Engineer: The target is 2-amino-4-hydroxy-6-hydroxymethyldihydropteridine diphosphokinase from Bacillota.

Target sequence: MADYYIGLGANLGDRESLLAAAIREIRKIPGLTVSALSSLYETPPWGKTDQPVFYNAVVAVETQLPPERMLHLCLAVEAKLGRVRREKWGARTIDLDILWHRRDVHTAELQIPHPYLTERAFVLVPLCELSPQLPIKGKRASEWLSLLPDAEKIKK

Starting minibinder: QKFLSPYLVRFMREGGAYDNDIYDRMVDAQMAAKKKYSDEEEAKRAFEKEADKLLEELRRKLAQ

Here is the predicted structure of the unmutated complex.
């Protein structure tokens, strides 16, 4: 069981390279180790939306950094990688979400566990690859996943 | 085509958590292969050849 689990999502451009770049930036943070990386999963497009298919992964993180510091660091990584896309005239978007921490957080700026963690197969599938026994709101991550009808649509 | 991420997963499973140099070189190898070869299969083969060397280098470092 790691100190944090962070969800990564990318939906535009070279999504694999963008996720790898985000992980590179996280690995540079002093006092932080990325201890595990899930496989990269595809989230199918919903309905008739214009939005591209997401690639999703989860990383396990070992650190003593407090949750507010982690939030700011995740936002900085998003900003750094988003700014590069403007120069190339293509939309490239990376999302970093703090999914879980050893200690619950409920502030105006930050909710941990993530508010929708138990409802999203595209997060629970990669999370369960790394930590199927992770305790979330009185159930294991694998138990939450078993309740979701769309989980089989999330593919490597 | 996803050919970088399976190697990064293997890298992490094989004990690469603290080796930022090999991680960076693996990501750079994929970018270099895609820049050099427009054909995806040629880029994939070029990357995989270099990535296999990097995984072997990791194994040697961990055995020391």
């Amino acid at each position: 069981m790691a100190d944090y689990y962070i969800g990564l999502g990318a939906n535009l451009g070279d999504r694999e390279s963008l996720l790898a770049a985000a992980i590179r930036e996280i690995r540079k943070i002093p006092g932080l180790t990325v201890s595990a990386l899930s496989s990269l999963y595809e989230t199918p497009p919903w309905g008739k939306t214009d939005q591209p298919v997401f690639y999703n992964a989860v990383v396990a993180v070992e650190t003593q950094l407090p949750p507010e510091r982690m939030l700011h660091l995740c936002l900085a990584v998003e900003a750094k990688l988003g700014r590069v896309r403007r120069e190339k005239w293509g939309a490239r978007t990376i999302d970093l979400d703090i999914l879980w921490h050893r200690r619950d957080v409920h502030t105006a700026e930050l909710q941990i566990p993530h508010p929708y963690l138990t409802e999203r197969a595209f997060v629970l599938v990669p999370l369960c690859e790394l930590s199927p026994q992770l305790p979330i709101k009185g159930k294991r991550a694998s138990e939450w996943l078993s309740l979701l009808p769309d989980a089989e649509k999330i593919k490597k | 085509q996803k050919f970088l991420s399976p190697y990064l997963v293997r890298f992490m499973r094989e004990g690469g958590a603290y080796d930022n140099d090999i991680y960076d070189r693996m990501v750079d190898a994929q970018m270099a292969a895609k820049k050099k070869y427009s054909d995806e299969e040629e880029a994939k083969r070029a990357f995989e050849k270099e990535a296999d060397k990097l995984l072997e280098e990791l194994r040697r470092k961990l055995a020391q």

Analyst: All structures and changes in binding here are computed, not measured.

Engineer: What does D21->E do in the binder?

Analyst: Predicted affinity rises. Neither side chain, in the second helix, holds a steady target contact, so the contacts don't explain it, though glutamate generally suits helices better. The edit is kept.

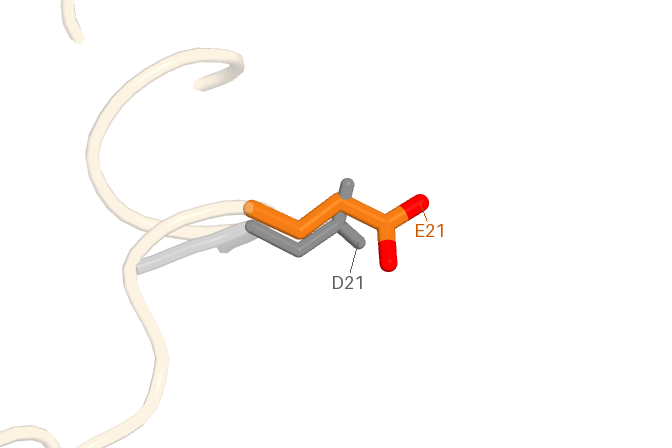
D21->E, with no target residue near enough to draw; close-ups show old side chains gray, new ones orange and target residues blue. Throughout, dashed lines are the polar contacts of just the one model drawn; the text follows the consensus of the predictions, so the two can differ.

Engineer: What about F3->D with K34->E?

Analyst: A large predicted loss, with no reliable placement. Binder F3 has a backbone hydrogen bond to target E16, and binder K34 a salt bridge to target D14. New acids near these acids may be repelled.

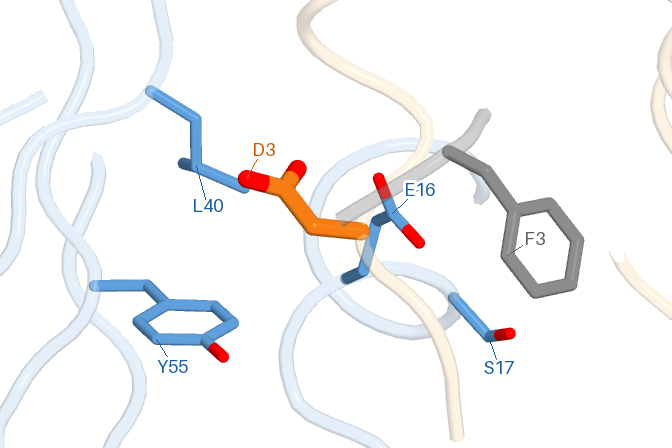
F3->D overlaid on the earlier pose, with target E16, S17, L40 and Y55.

Engineer: And K2->R, L8->P and K34->R?

Analyst: Predicted affinity falls sharply, and the binder's position becomes uncertain. Arginine preserves the charges that pair with target E42 and D14, so I suspect proline disrupts the first helix, but no edit is isolated.

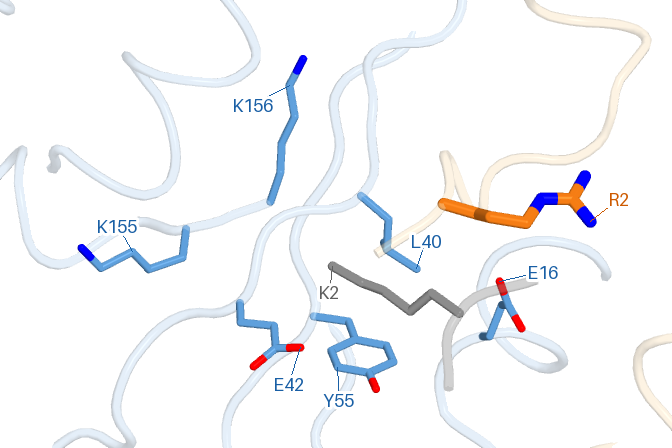
K2->R overlaid on the earlier pose, with target E16, L40, E42 and Y55.

Engineer: How do Q1->E, A17->D and V27->E fare?

Analyst: The modelled interface deteriorates badly, leaving no dependable pose. Binder Q1 grazes target E16, binder A17's backbone bonds to target R27, and binder V27 rests against target A20 and R24. Charge may suit that last, snug spot poorly.

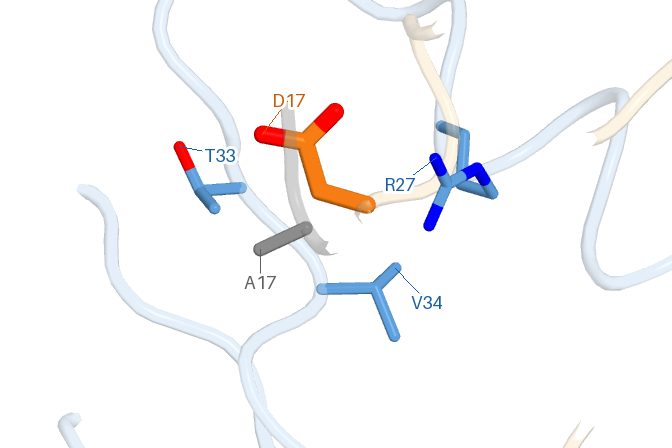
A17->D overlaid on the earlier pose, with target R27, T33 and V34.

Engineer: Suppose the candidate has D24->Y and Q30->T.

Analyst: Predicted affinity is much lower, and the docking is unresolved. Tyrosine cannot keep binder D24's salt bridge to target R24, and threonine may be too short for binder Q30's hydrogen bonds to target E16 and S17. Either could matter.

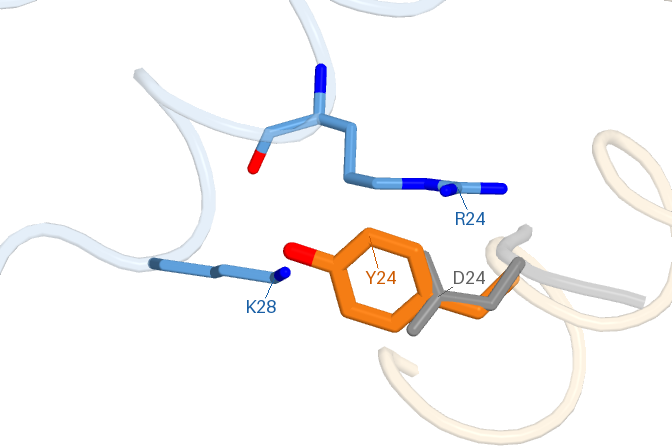
D24->Y overlaid on the earlier pose, with target R24 and K28.

Engineer: What happens with K2->V, L8->I and V9->A?

Analyst: Predicted affinity decreases steeply, with no trustworthy arrangement. Valine lacks the charge binder K2 offers target E42, while the other edits reshape the first helix beside target L37. Their effects can't be separated here.

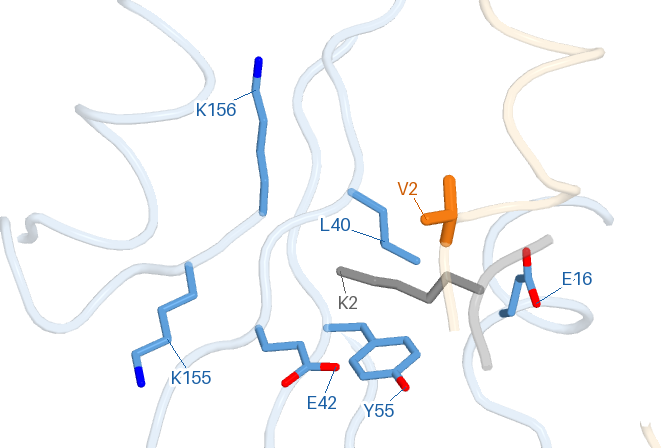
K2->V, with target L40, E42 and Y55.

Engineer: And V9->F alone?

Analyst: That brings a large predicted loss, and the binder finds no convincing seat. Its valine sits against L37 on a target strand, where a bulky ring probably doesn't fit.

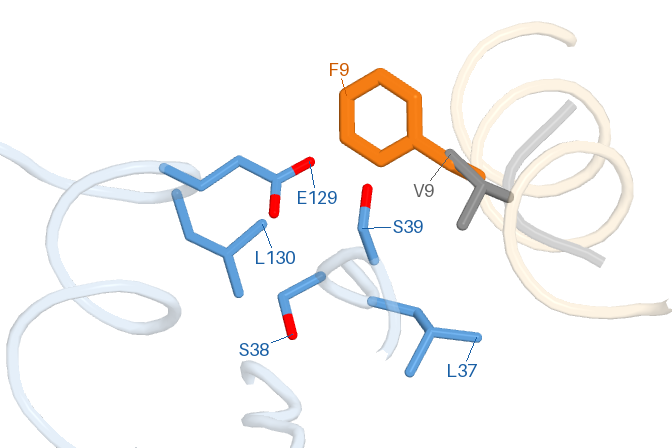
V9->F, with target L37, S38 and S39.

Engineer: What does Y23->N do?

Analyst: Predicted affinity falls far, and no clear pose emerges. Binder Y23 lies across I23, R24 and R27 of a target helix and hydrogen-bonds to target A20's backbone. Small, polar asparagine presumably cannot cover that surface.

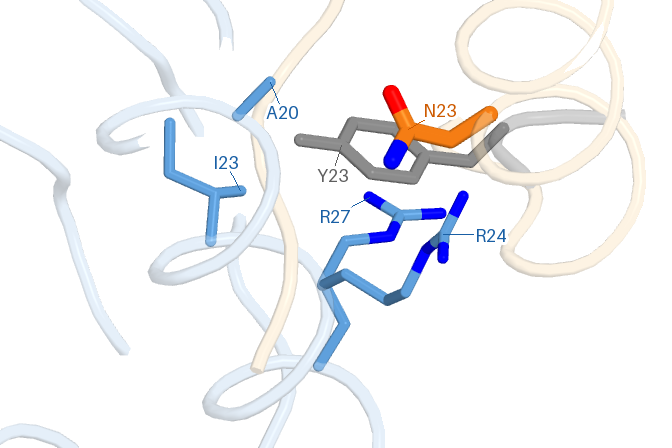
Y23->N overlaid on the earlier pose, with target A20, I23, R24 and R27.

Engineer: How about Y23->R with D28->M?

Analyst: Predicted affinity is far lower, with the placement in doubt. The pair replaces the ring with a positive charge near target R24 and R27, and removes the acid binder D28 offers target R24. Both plausibly hurt.

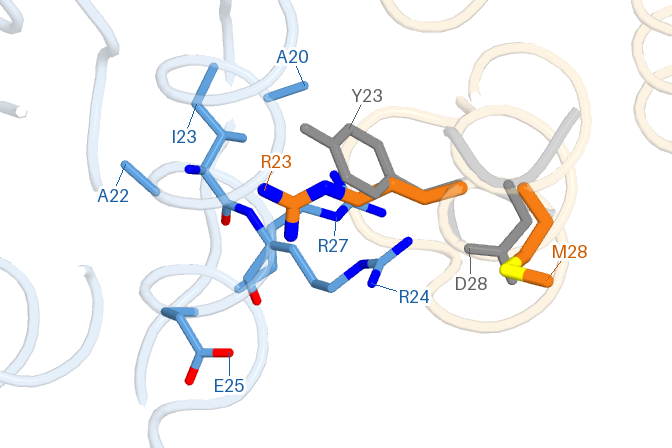
Y23->R and D28->M overlaid on the earlier pose, with target I23, R24 and R27.

Engineer: What about L8->I by itself?

Analyst: A large predicted loss, again without a reliable pose. Binder L8 only brushes target A20 and L37, so contacts explain little; isoleucine's branching near the backbone may strain the helix. This edit could account for the earlier triple containing it.

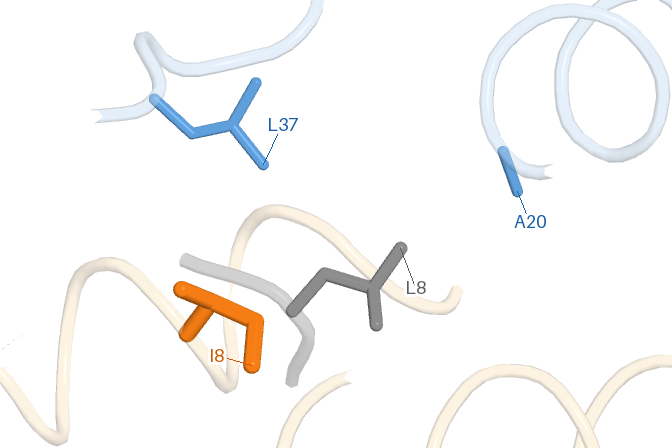
L8->I, with target A20 and L37.

Engineer: And Y18->I?

Analyst: Predicted affinity decreases. Binder Y18, in the loop after the first helix, leans on target T33. Isoleucine loses that contact and merely skims target R27, suggesting the ring's reach helps.

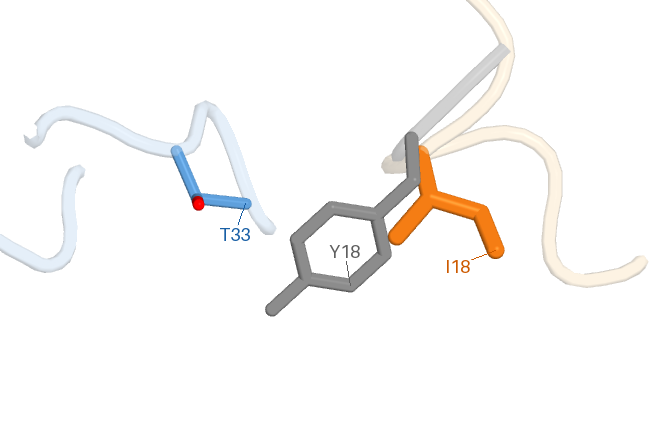
Y18->I, with target T33.

Engineer: What comes of Q1->I and K2->D?

Analyst: The modelled interface deteriorates greatly, and the binder docks differently. Binder K2 pairs with target E42 and touches target L40 and Y55; the aspartate instead pairs with target R24, while binder I1 has no steady contact. Charge reversal may drive the move.

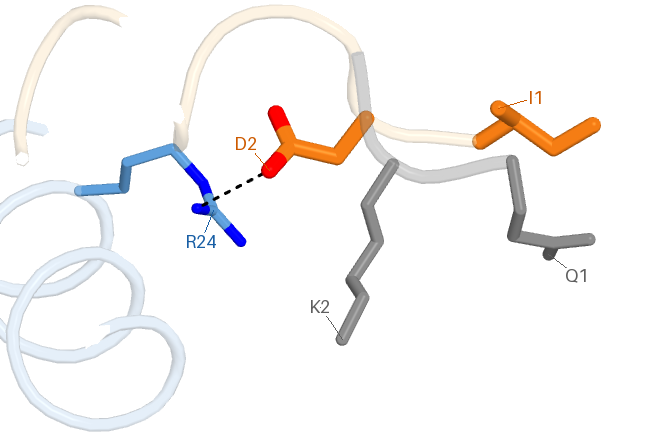
Q1->I and K2->D, with the old binder overlaid on the new pose and target R24 drawn.

Engineer: Take A17->L, Y23->E and D24->P.

Analyst: Predicted affinity drops heavily, and the pose is undetermined. Besides changing the loop beside target R27, this removes the ring covering target I23 and swaps a salt bridge to target R24 for a helix-breaking proline. Any could contribute.

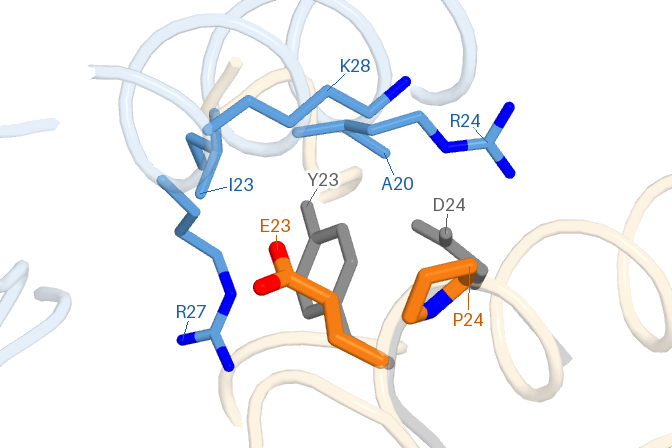
Y23->E and D24->P overlaid on the earlier pose, with target I23, R24 and R27.

Engineer: And D19->E with V27->D?

Analyst: Another large predicted loss, with no settled placement. Binder D19 bonds to target R27 through its backbone, which glutamate could also do. I suspect the charge replacing binder V27 against target A20, though it isn't tested alone.

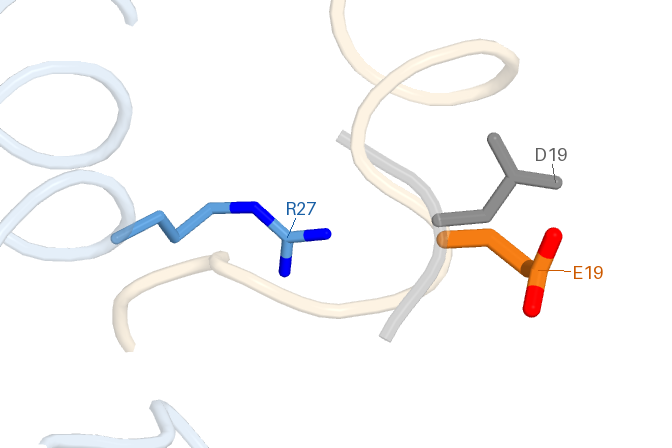
D19->E overlaid on the earlier pose, with target R27.

Engineer: What about S5->W with Y23->F?

Analyst: Predicted affinity increases. Binder S5 touches target E16 and L40. Tryptophan gives up serine's side-chain hydrogen bond to target E16, but also reaches target L19, A20, I23, L37, S39 and A57 and bonds to target S38's backbone. It appears to fill a largely hydrophobic pocket between helix and strands.

Binder F23 keeps the ring contacts without the bond to target A20, and binder K2 loses its bond to target L40's backbone. Tryptophan is the likelier contributor, though not isolated. Both edits join the best design so far.

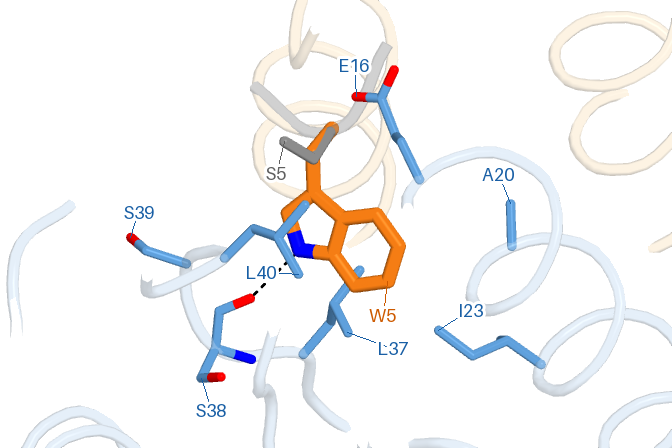
S5->W, with target E16, A20, I23, L37, S38, S39 and L40.

Engineer: How do Y7->K, Q30->A and A32->E do?

Analyst: Predicted affinity is about unchanged. Binder positions 7 and 32 make no steady target contact either way. Binder Q30's bonds to target E16 and S17 vanish, but binder K34 picks up both partners, perhaps compensating. Binder D19 also loses its bond to target R27. These edits aren't kept.

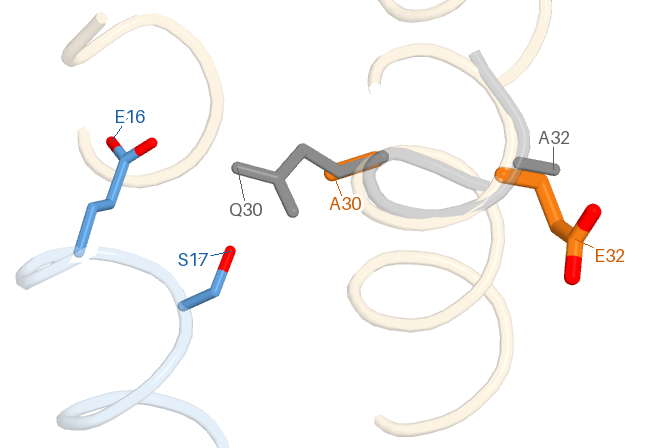
Q30->A and A32->E, with target E16 and S17.

Engineer: And M12->E, Q30->G and M31->I?

Analyst: A predicted gain. Binder E12 retains methionine's contact with target V34, loses target S35 and adds a salt bridge to target R27. Binder G30 makes no steady contact, while binder I31 settles against target S17, where methionine only grazed target R24.

Binder L8 now nestles against target A20 and binder K34 pairs with target E16, although salt bridges from binder R13 to target E129 and binder D24 to target R24 disappear. The credit can't be divided, and all three edits carry forward.

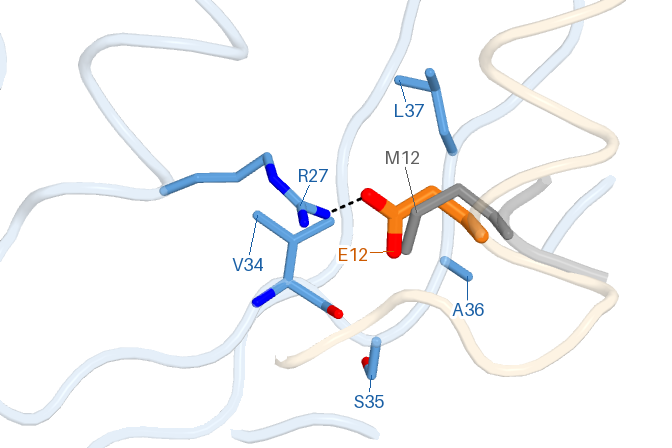
M12->E, with target R27, V34 and S35.

Engineer: What about L4->A, N20->H and F23->T?

Analyst: Predicted affinity is much lower, and the pose shifts. Binder A4 keeps only the backbone bond to target E16, and binder H20 loses asparagine's hydrogen bond to target R27. Binder T23 retains target R27 but not I23 or R24, and binder W5 also loses target I23. This fits a need for the ring, though three residues change together.

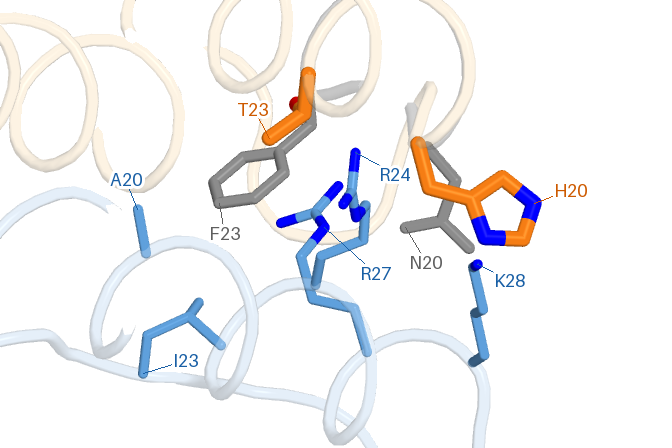
N20->H and F23->T, with target I23, R24, R27 and K28.

Engineer: Which design is best overall?

Analyst: The one with D21->E, S5->W, Y23->F, M12->E, Q30->G and M31->I. Its predicted affinity is far higher than at the start, and its interface is modelled confidently.

Final sequence: QKFLWPYLVRFEREGGAYDNEIFDRMVDAGIAAKKKYSDEEEAKRAFEKEADKLLEELRRKLAQ

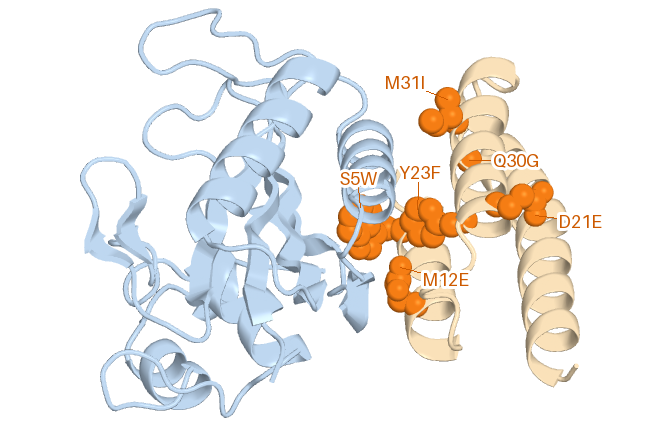
The whole final complex, with the target pale blue, the binder pale orange and side chains differing from the start as orange spheres.

Engineer: So what does this target want from a binder?

Analyst: The predictions favor a hydrophobic center: tryptophan at binder position 5 between the target's helix and strands, and an aromatic ring at 23 across target I23, R24 and R27. Around them, they favor binder L8 and V27 against target A20, compact binder V9 against target L37, and binder Y18 against target T33.

At the edges, they favor complementary charges, though this evidence comes from combined edits: binder K2 for target E42, binder K34 for target D14 and E16, binder E12 for target R27, and binder D28 for target R24. The backbone of binder positions 3 to 5 bonds to target E16, while binder Q30's side chain appears dispensable.

They disfavor losing the ring at binder position 23, a bulky ring at 9, and isoleucine at 8 or 18. Less certainly, they argue against helical prolines, acids at binder position 27, and reversing the charge of binder K2 or K34.